User: The target is the Chromosomal replication initiator DnaA C-terminal domain-containing protein.

Target sequence: MHYPIFKQYRSQVSELFDINEEEMFRKSKRRDIVDARHLLYFLCSERPMRVRYIKQYMDDNGYSVGHSTIIHGIKLVKERLSYDEDLATIINTIQSCAII

Starting nanobody, numbered sequentially: QVQLVETGGGLVQAGGSLRLSCATSGFISRRDGKGWYRQAPGKERELVASIYSETIIAYADSVKGRFTISRDNAKNTISLEMNSLKPDDTAVYYCNIFRVGDPDYTNWGQGTQVTVSS

Backbone model:
Amino acid sequence: MHYPIFKQYRSQVSELFDINEEEMFRKSKRRDIVDARHLLYFLCSERPMRVRYIKQYMDDNGYSVGHSTIIHGIKLVKERLSYDEDLATIINTIQSCAII
Amino acid sequence: QVQLVETGGGLVQAGGSLRLSCATSGFISRRDGKGWYRQAPGKERELVASIYSETIIAYADSVKGRFTISRDNAKNTISLEMNSLKPDDTAVYYCNIFRVGDPDYTNWGQGTQVTVSS
């Protein structure tokens, strides 16, 4: 299963957004927390990790999220990649460091 | 608005070293990404190195192993240590501050010339 890589992305994303890991799994509509969760979903999906496993791992961390919300977050990241070169560089760097 | 001033450029022989520094005049959060870019005459500006977080640091392939980017949040400075310099490294070097997820939030310095003679 992919849980070790999920934990690695959880750590890198929380560091990138300068938030505590726990904040990603609390109910919050803060833009930075929502953006962090969306990036986490995207990184997992690119392994590839099926949405049902992403959902399970979010549940395991205490955050209940639906399939459609995960898919929507992934779509928003993909759309941003079309014009955000820094985000693309960040994602490529994270993916290159993923040994597992 | 953050103002950026690059220093440390100059003329150096191939194989030499330089340390570029970028002084900032305003608040820089840990969330702000920092980068060094360069532009040679007639070429497009290209990424040299960027630091997005403590564990997310990117380098252009042409500088890996030779250049090191660092930041000092207490002093609001961004540095680029350049070793084993080559003539192909000749360019104007710019520091830049950007924010993840906000492509309209970006700040550039005026640049510092680095010239590497053979």

Advisor: All structures and effects described here come from computation, not from experiment.

User: Tell me plainly whether V100L with T106N is predicted to help or harm binding.

Advisor: Harm. The binder's Val100, in CDR3, rests against the target's Leu16, Phe17 and Ile90, while Thr106 has no stable contact. The variant cannot be placed reliably, and neither edit can be singled out.

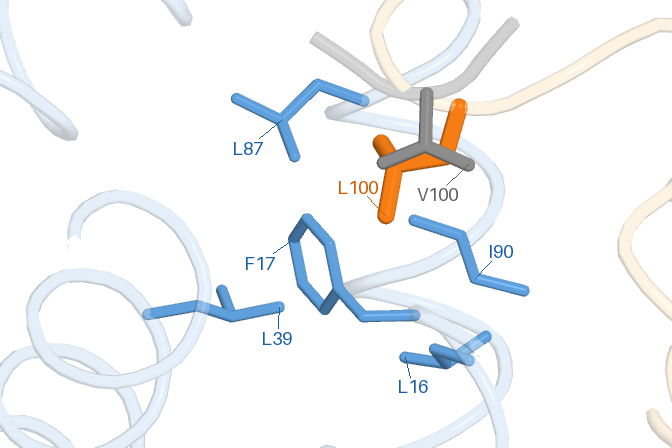
V100L near target Leu16, Phe17 and Ile90, with the old side chain gray, the new orange and target residues blue. The close-ups each come from a single predicted structure, whose polar contacts are dashed; only those that persist from model to model count as bonds in the text.

User: Will the target be bound less tightly after F98N and V100P?

Advisor: Yes, much less tightly, the predictions say, with no dependable pose. The binder's Phe98 lies against target Asp86. Asparagine removes that ring and proline constrains the backbone, so CDR3 may lose both packing and shape.

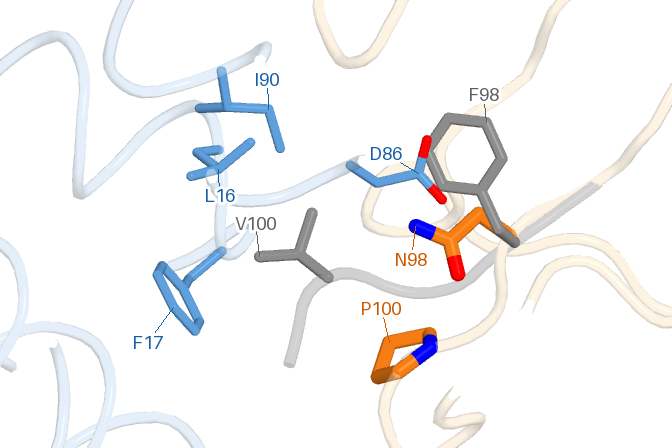
F98N and V100P overlaid on the incumbent's pose, near target Leu16, Phe17, Asp86 and Ile90.

User: Is predicted binding preserved in the R30S, D104S variant?

Advisor: No, it's greatly reduced. The binder's Arg30, in CDR1, forms a salt bridge with target Asp18, which serine cannot do. Asp104 has no consistent contact but could support CDR3. The variant's position is uncertain, as is the cause.

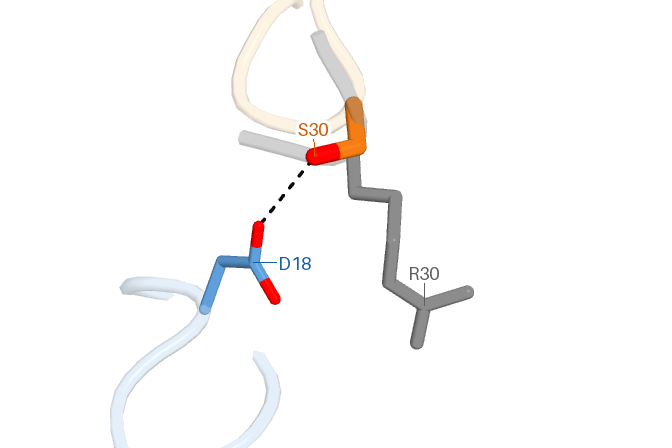
R30S beside target Asp18.

User: Do R30Y and Y52T help or harm?

Advisor: They harm predicted binding badly, leaving no clear pose. Tyrosine removes the binder's charge facing target Asp18. In CDR2, Tyr52 covers target Thr89 and Ile90, and the smaller, polar threonine may cover that helix poorly.

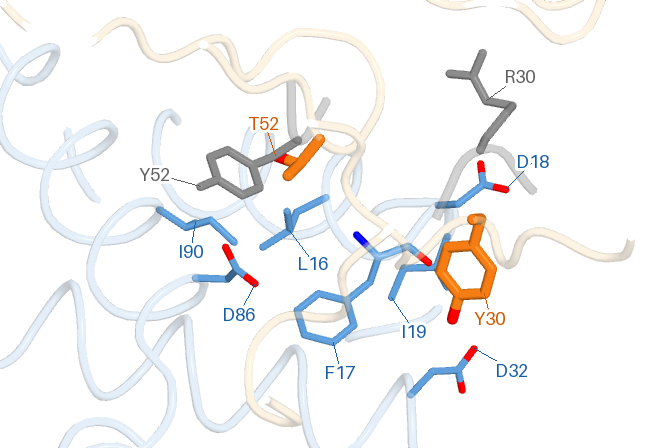
R30Y and Y52T overlaid on the incumbent's pose, near target Asp18 and Ile90.

User: Will binding be looser after S53H and F98Y?

Advisor: Yes, far looser in the prediction, with no settled arrangement. The binder's Ser53 hydrogen-bonds to target Glu15, where histidine may be too bulky. Tyrosine adds a hydroxyl to the ring touching target Asp86. Either could be responsible.

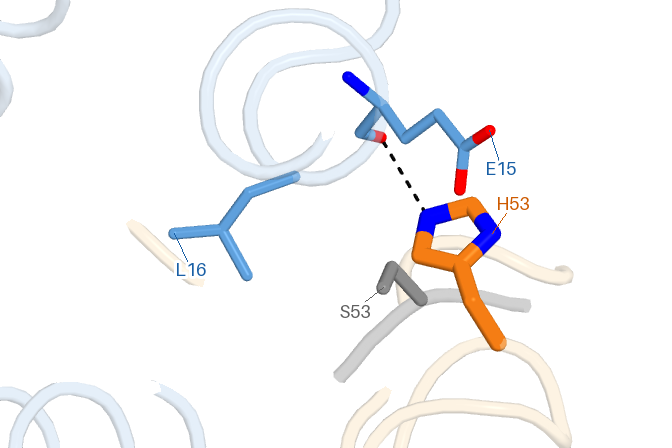
S53H near target Glu15 and Leu16.

User: Does binding survive in the I57V, P103L variant?

Advisor: It's predicted to be reduced. The binder's Ile57 only grazes target Thr93, while Pro103 leans on target Tyr83. Losing proline might loosen CDR3, though without a trustworthy pose that is only an inference.

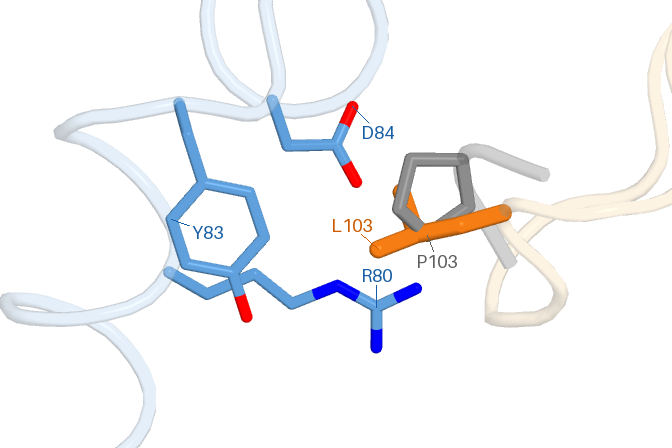
P103L near target Arg80, Tyr83 and Asp84.

User: Plainly, do Y52Q and V100I help or harm?

Advisor: They harm, computationally, and no firm pose emerges. Glutamine puts a flexible polar group where the binder's ring meets target Thr89 and Ile90. Isoleucine enlarges position 100 but keeps valine's branching near the backbone, which may fit awkwardly.

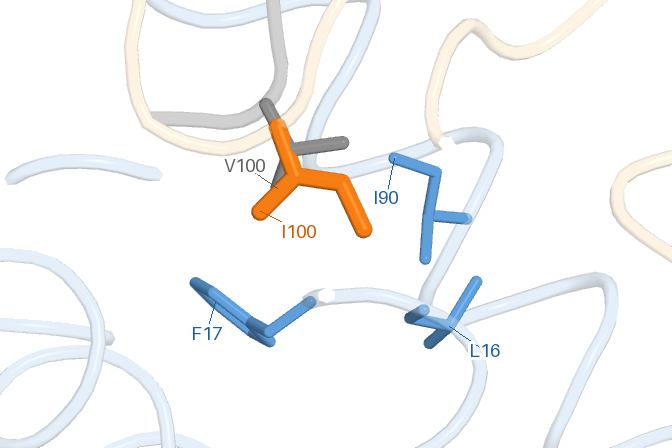
V100I near target Leu16, Phe17 and Ile90.

User: Will the target be held less tightly after T55N and V100I?

Advisor: Yes, predicted binding falls sharply. The binder's Thr55 hydrogen-bonds to target Glu15 through both backbone and side chain. Asparagine is also polar, but its geometry differs. The pose is unresolved, and V100I may share the blame.

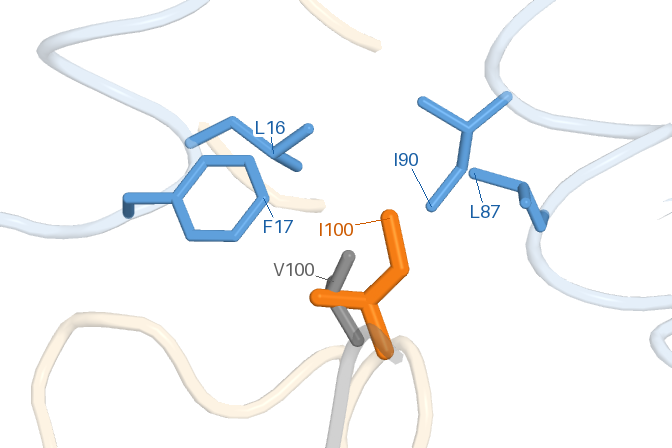
V100I near target Leu16, Phe17, Leu87 and Ile90.

User: Is binding preserved with R31K and A58I?

Advisor: No, it's predicted to be far weaker, with no reliable placement. The binder's Arg31 lies against target Phe17, and lysine keeps its charge but not its flat end group. Ala58 skims target Thr89 and Thr93, where isoleucine might crowd the helix.

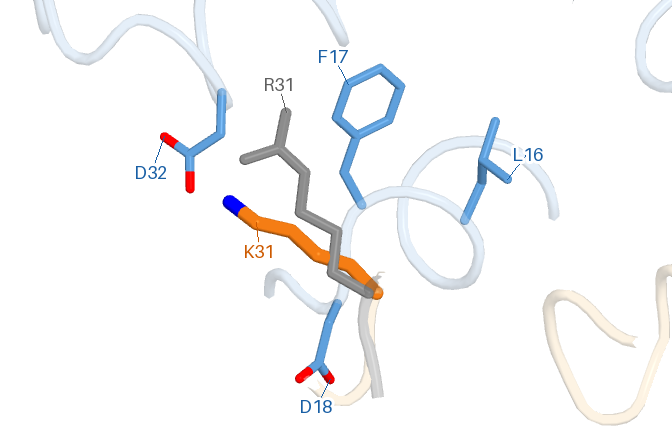
R31K near target Phe17 and Asp18.

User: Tell me whether R31W with T55Y helps or harms.

Advisor: It harms greatly, by prediction. Large rings replace the binder's arginine at target Phe17 and its small hydrogen-bonding threonine at target Glu15. They may not fit, but no credible pose is available to show it.

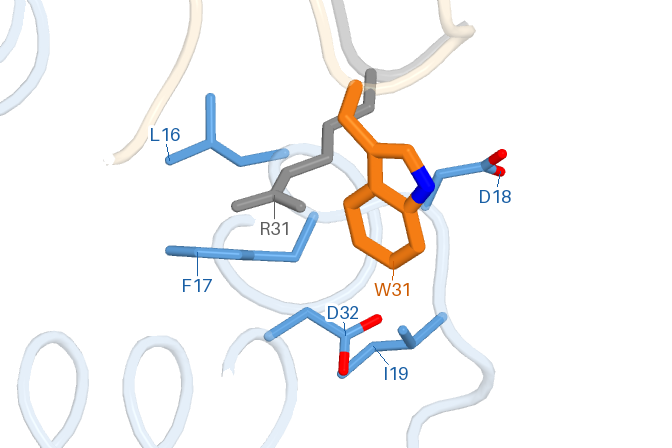
R31W overlaid on the incumbent's pose, near target Phe17 and Asp18.

User: Will the target be bound less tightly after Y52I and V100L?

Advisor: No, much more tightly, as modelled, and this variant becomes the incumbent. The binder's Ile52 meets target Leu16, Ile90 and Thr93, where tyrosine met Thr89 and Ile90. Leu100 keeps valine's partners, target Leu16, Phe17 and Ile90.

The binder also shifts. Its Ser50 gains a hydrogen bond to target Thr93, its Phe98 reaches target Thr89, and its Arg31 moves from target Phe17 to Asp18. Its hydrogen bonds from Tyr37 to target Asp86 and from the Thr55 backbone to target Glu15 are lost.

The two aliphatic side chains probably fit this hydrophobic patch more snugly. V100L lost ground alongside T106N, so its effect may depend on context, and neither edit earns sole credit.

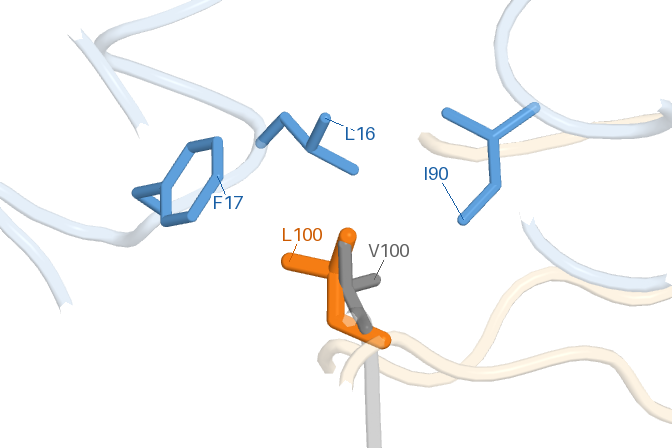
V100L near target Leu16, Phe17 and Ile90.

User: Starting from that incumbent, is binding preserved with S50E and A58S?

Advisor: No, a large drop is predicted, and the pose becomes uncertain. The binder's Ser50 and Ala58 both sit against target Thr93. Glutamate may force bulk and charge into a space suited to serine's hydrogen bond, while A58S adds polarity nearby.

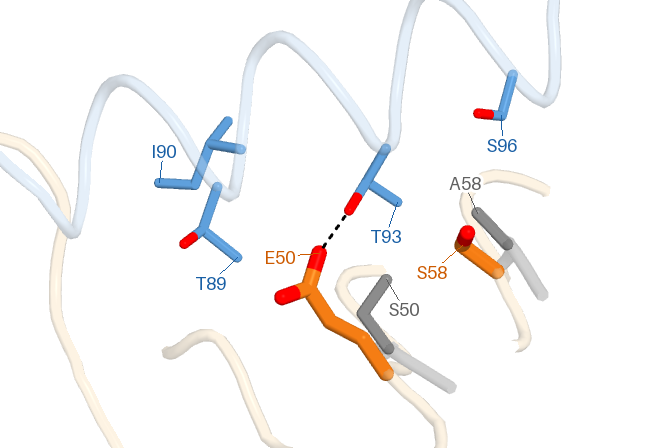
S50E and A58S near target Thr89, Ile90, Thr93 and Ser96.

User: Do R30G and I52F help or harm?

Advisor: They do substantial harm to predicted binding, with no convincing pose. Glycine removes the binder's salt bridge to target Asp18. Phenylalanine restores a ring at position 52, perhaps too large for isoleucine's place among target Leu16, Ile90 and Thr93.

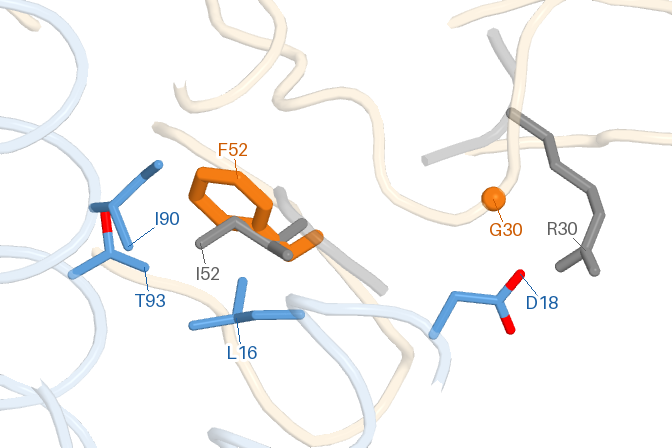
R30G and I52F near target Leu16, Asp18, Ile90 and Thr93.

User: Will binding be weaker after K34R and Y105A?

Advisor: No, it's predicted to be stronger, and both edits carry forward into a new incumbent. Neither binder position, in CDR1 and CDR3 respectively, touches the target consistently before or after. The contacts don't explain the gain, though an effect on loop shape is possible.

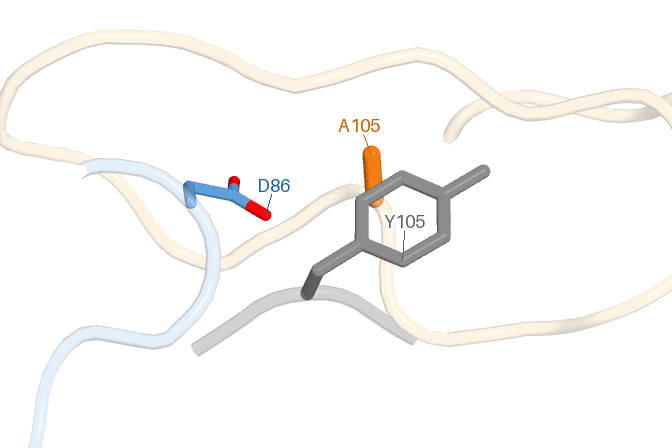
Y105A near target Asp86.

User: Is binding preserved in the I52F, F98N variant?

Advisor: No, it's heavily reduced in the prediction, and no pose is secure. The binder's Ile52 touches target Ile90 and Thr93, and its Phe98 spans target Asp86, Thr89 and Ile90. Both edits have appeared in earlier losing pairs, which suggests that 52 prefers a compact hydrophobe and 98 needs its ring.

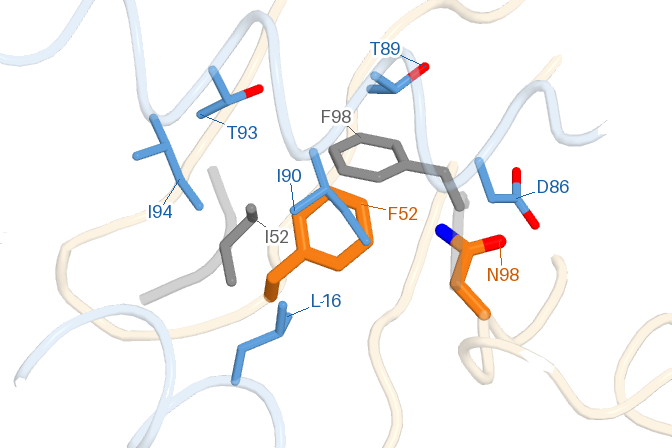
I52F and F98N near target Asp86, Thr89, Ile90 and Thr93.

User: Plainly, do S50N and L100I help or harm?

Advisor: They harm predicted binding severely. The binder's Asn50 still hydrogen-bonds to target Thr93 but loses serine's packing there. Ile100 keeps target Phe17 and Ile90 but trades Leu16 for Leu87, and the binder's Arg31 regains target Phe17. Close fit seems to matter beyond keeping a hydrogen bond or a hydrophobic side chain.

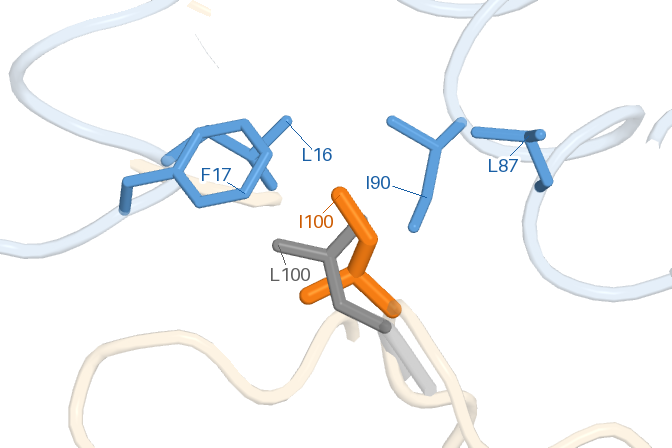
L100I near target Leu16, Phe17, Leu87 and Ile90.

User: Will the target be bound less tightly after R30Y and I57Y?

Advisor: No, about equally tightly by prediction, so the incumbent stays. The binder's Tyr30 gives up the salt bridge to target Asp18, and Tyr57, like isoleucine, only brushes target Thr93 and Cys97. The binder's Leu47 gains contact with target Thr89, while its Ile56 loses target Ile94. The salt bridge appears dispensable here, or its loss is offset.

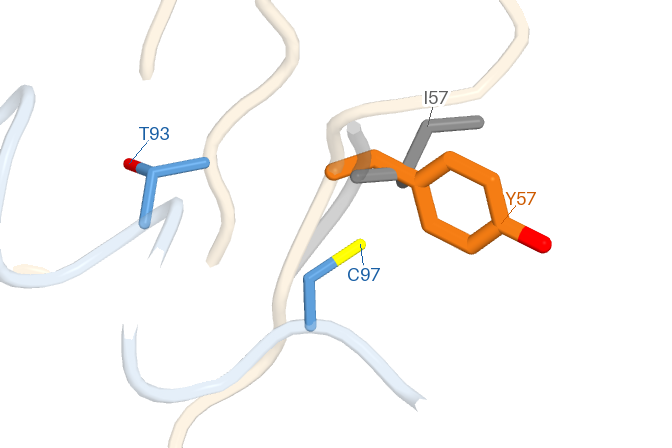
I57Y near target Thr93 and Cys97.

User: Which design is best overall?

Advisor: The incumbent with K34R, Y52I, V100L and Y105A. It is predicted to bind far better than the start, with a confidently modelled interface.

Final sequence: QVQLVETGGGLVQAGGSLRLSCATSGFISRRDGRGWYRQAPGKERELVASIISETIIAYADSVKGRFTISRDNAKNTISLEMNSLKPDDTAVYYCNIFRLGDPDATNWGQGTQVTVSS

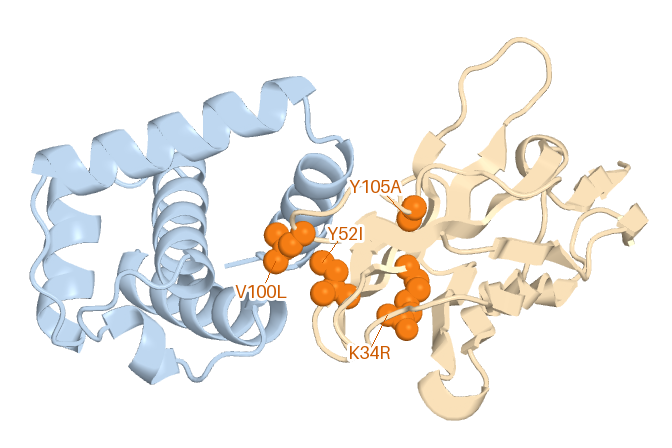
The final complex, target pale blue and binder pale orange, with side chains changed from the start as orange spheres.

User: What does this target want from a binder?

Advisor: The predictions favor well-fitted hydrophobic side chains on its helices. The binder's Leu100 covers target Leu16, Phe17 and Ile90, its Ile52 meets target Ile90 and Thr93, and its Phe98 spans target Asp86, Thr89 and Ile90. The binder's Ile56 and small Ala58 extend the packing toward target Cys97 and Ser96.

Around this core, they favor small hydrogen-bonding binder residues: Ser50 for target Thr93, and Ser53 and Thr55 for target Glu15. The binder's Arg99 backbone bonds to target Asp86. Its Arg30 and Arg31 form salt bridges with target Asp18, though Arg30 looks replaceable in at least one setting.

They disfavor larger residues at binder positions 50, 53, 55 and 58, rings or polar groups at 52, replacing Phe98, and isoleucine or proline at 100. Because edits always come in pairs, each of these preferences is an inference.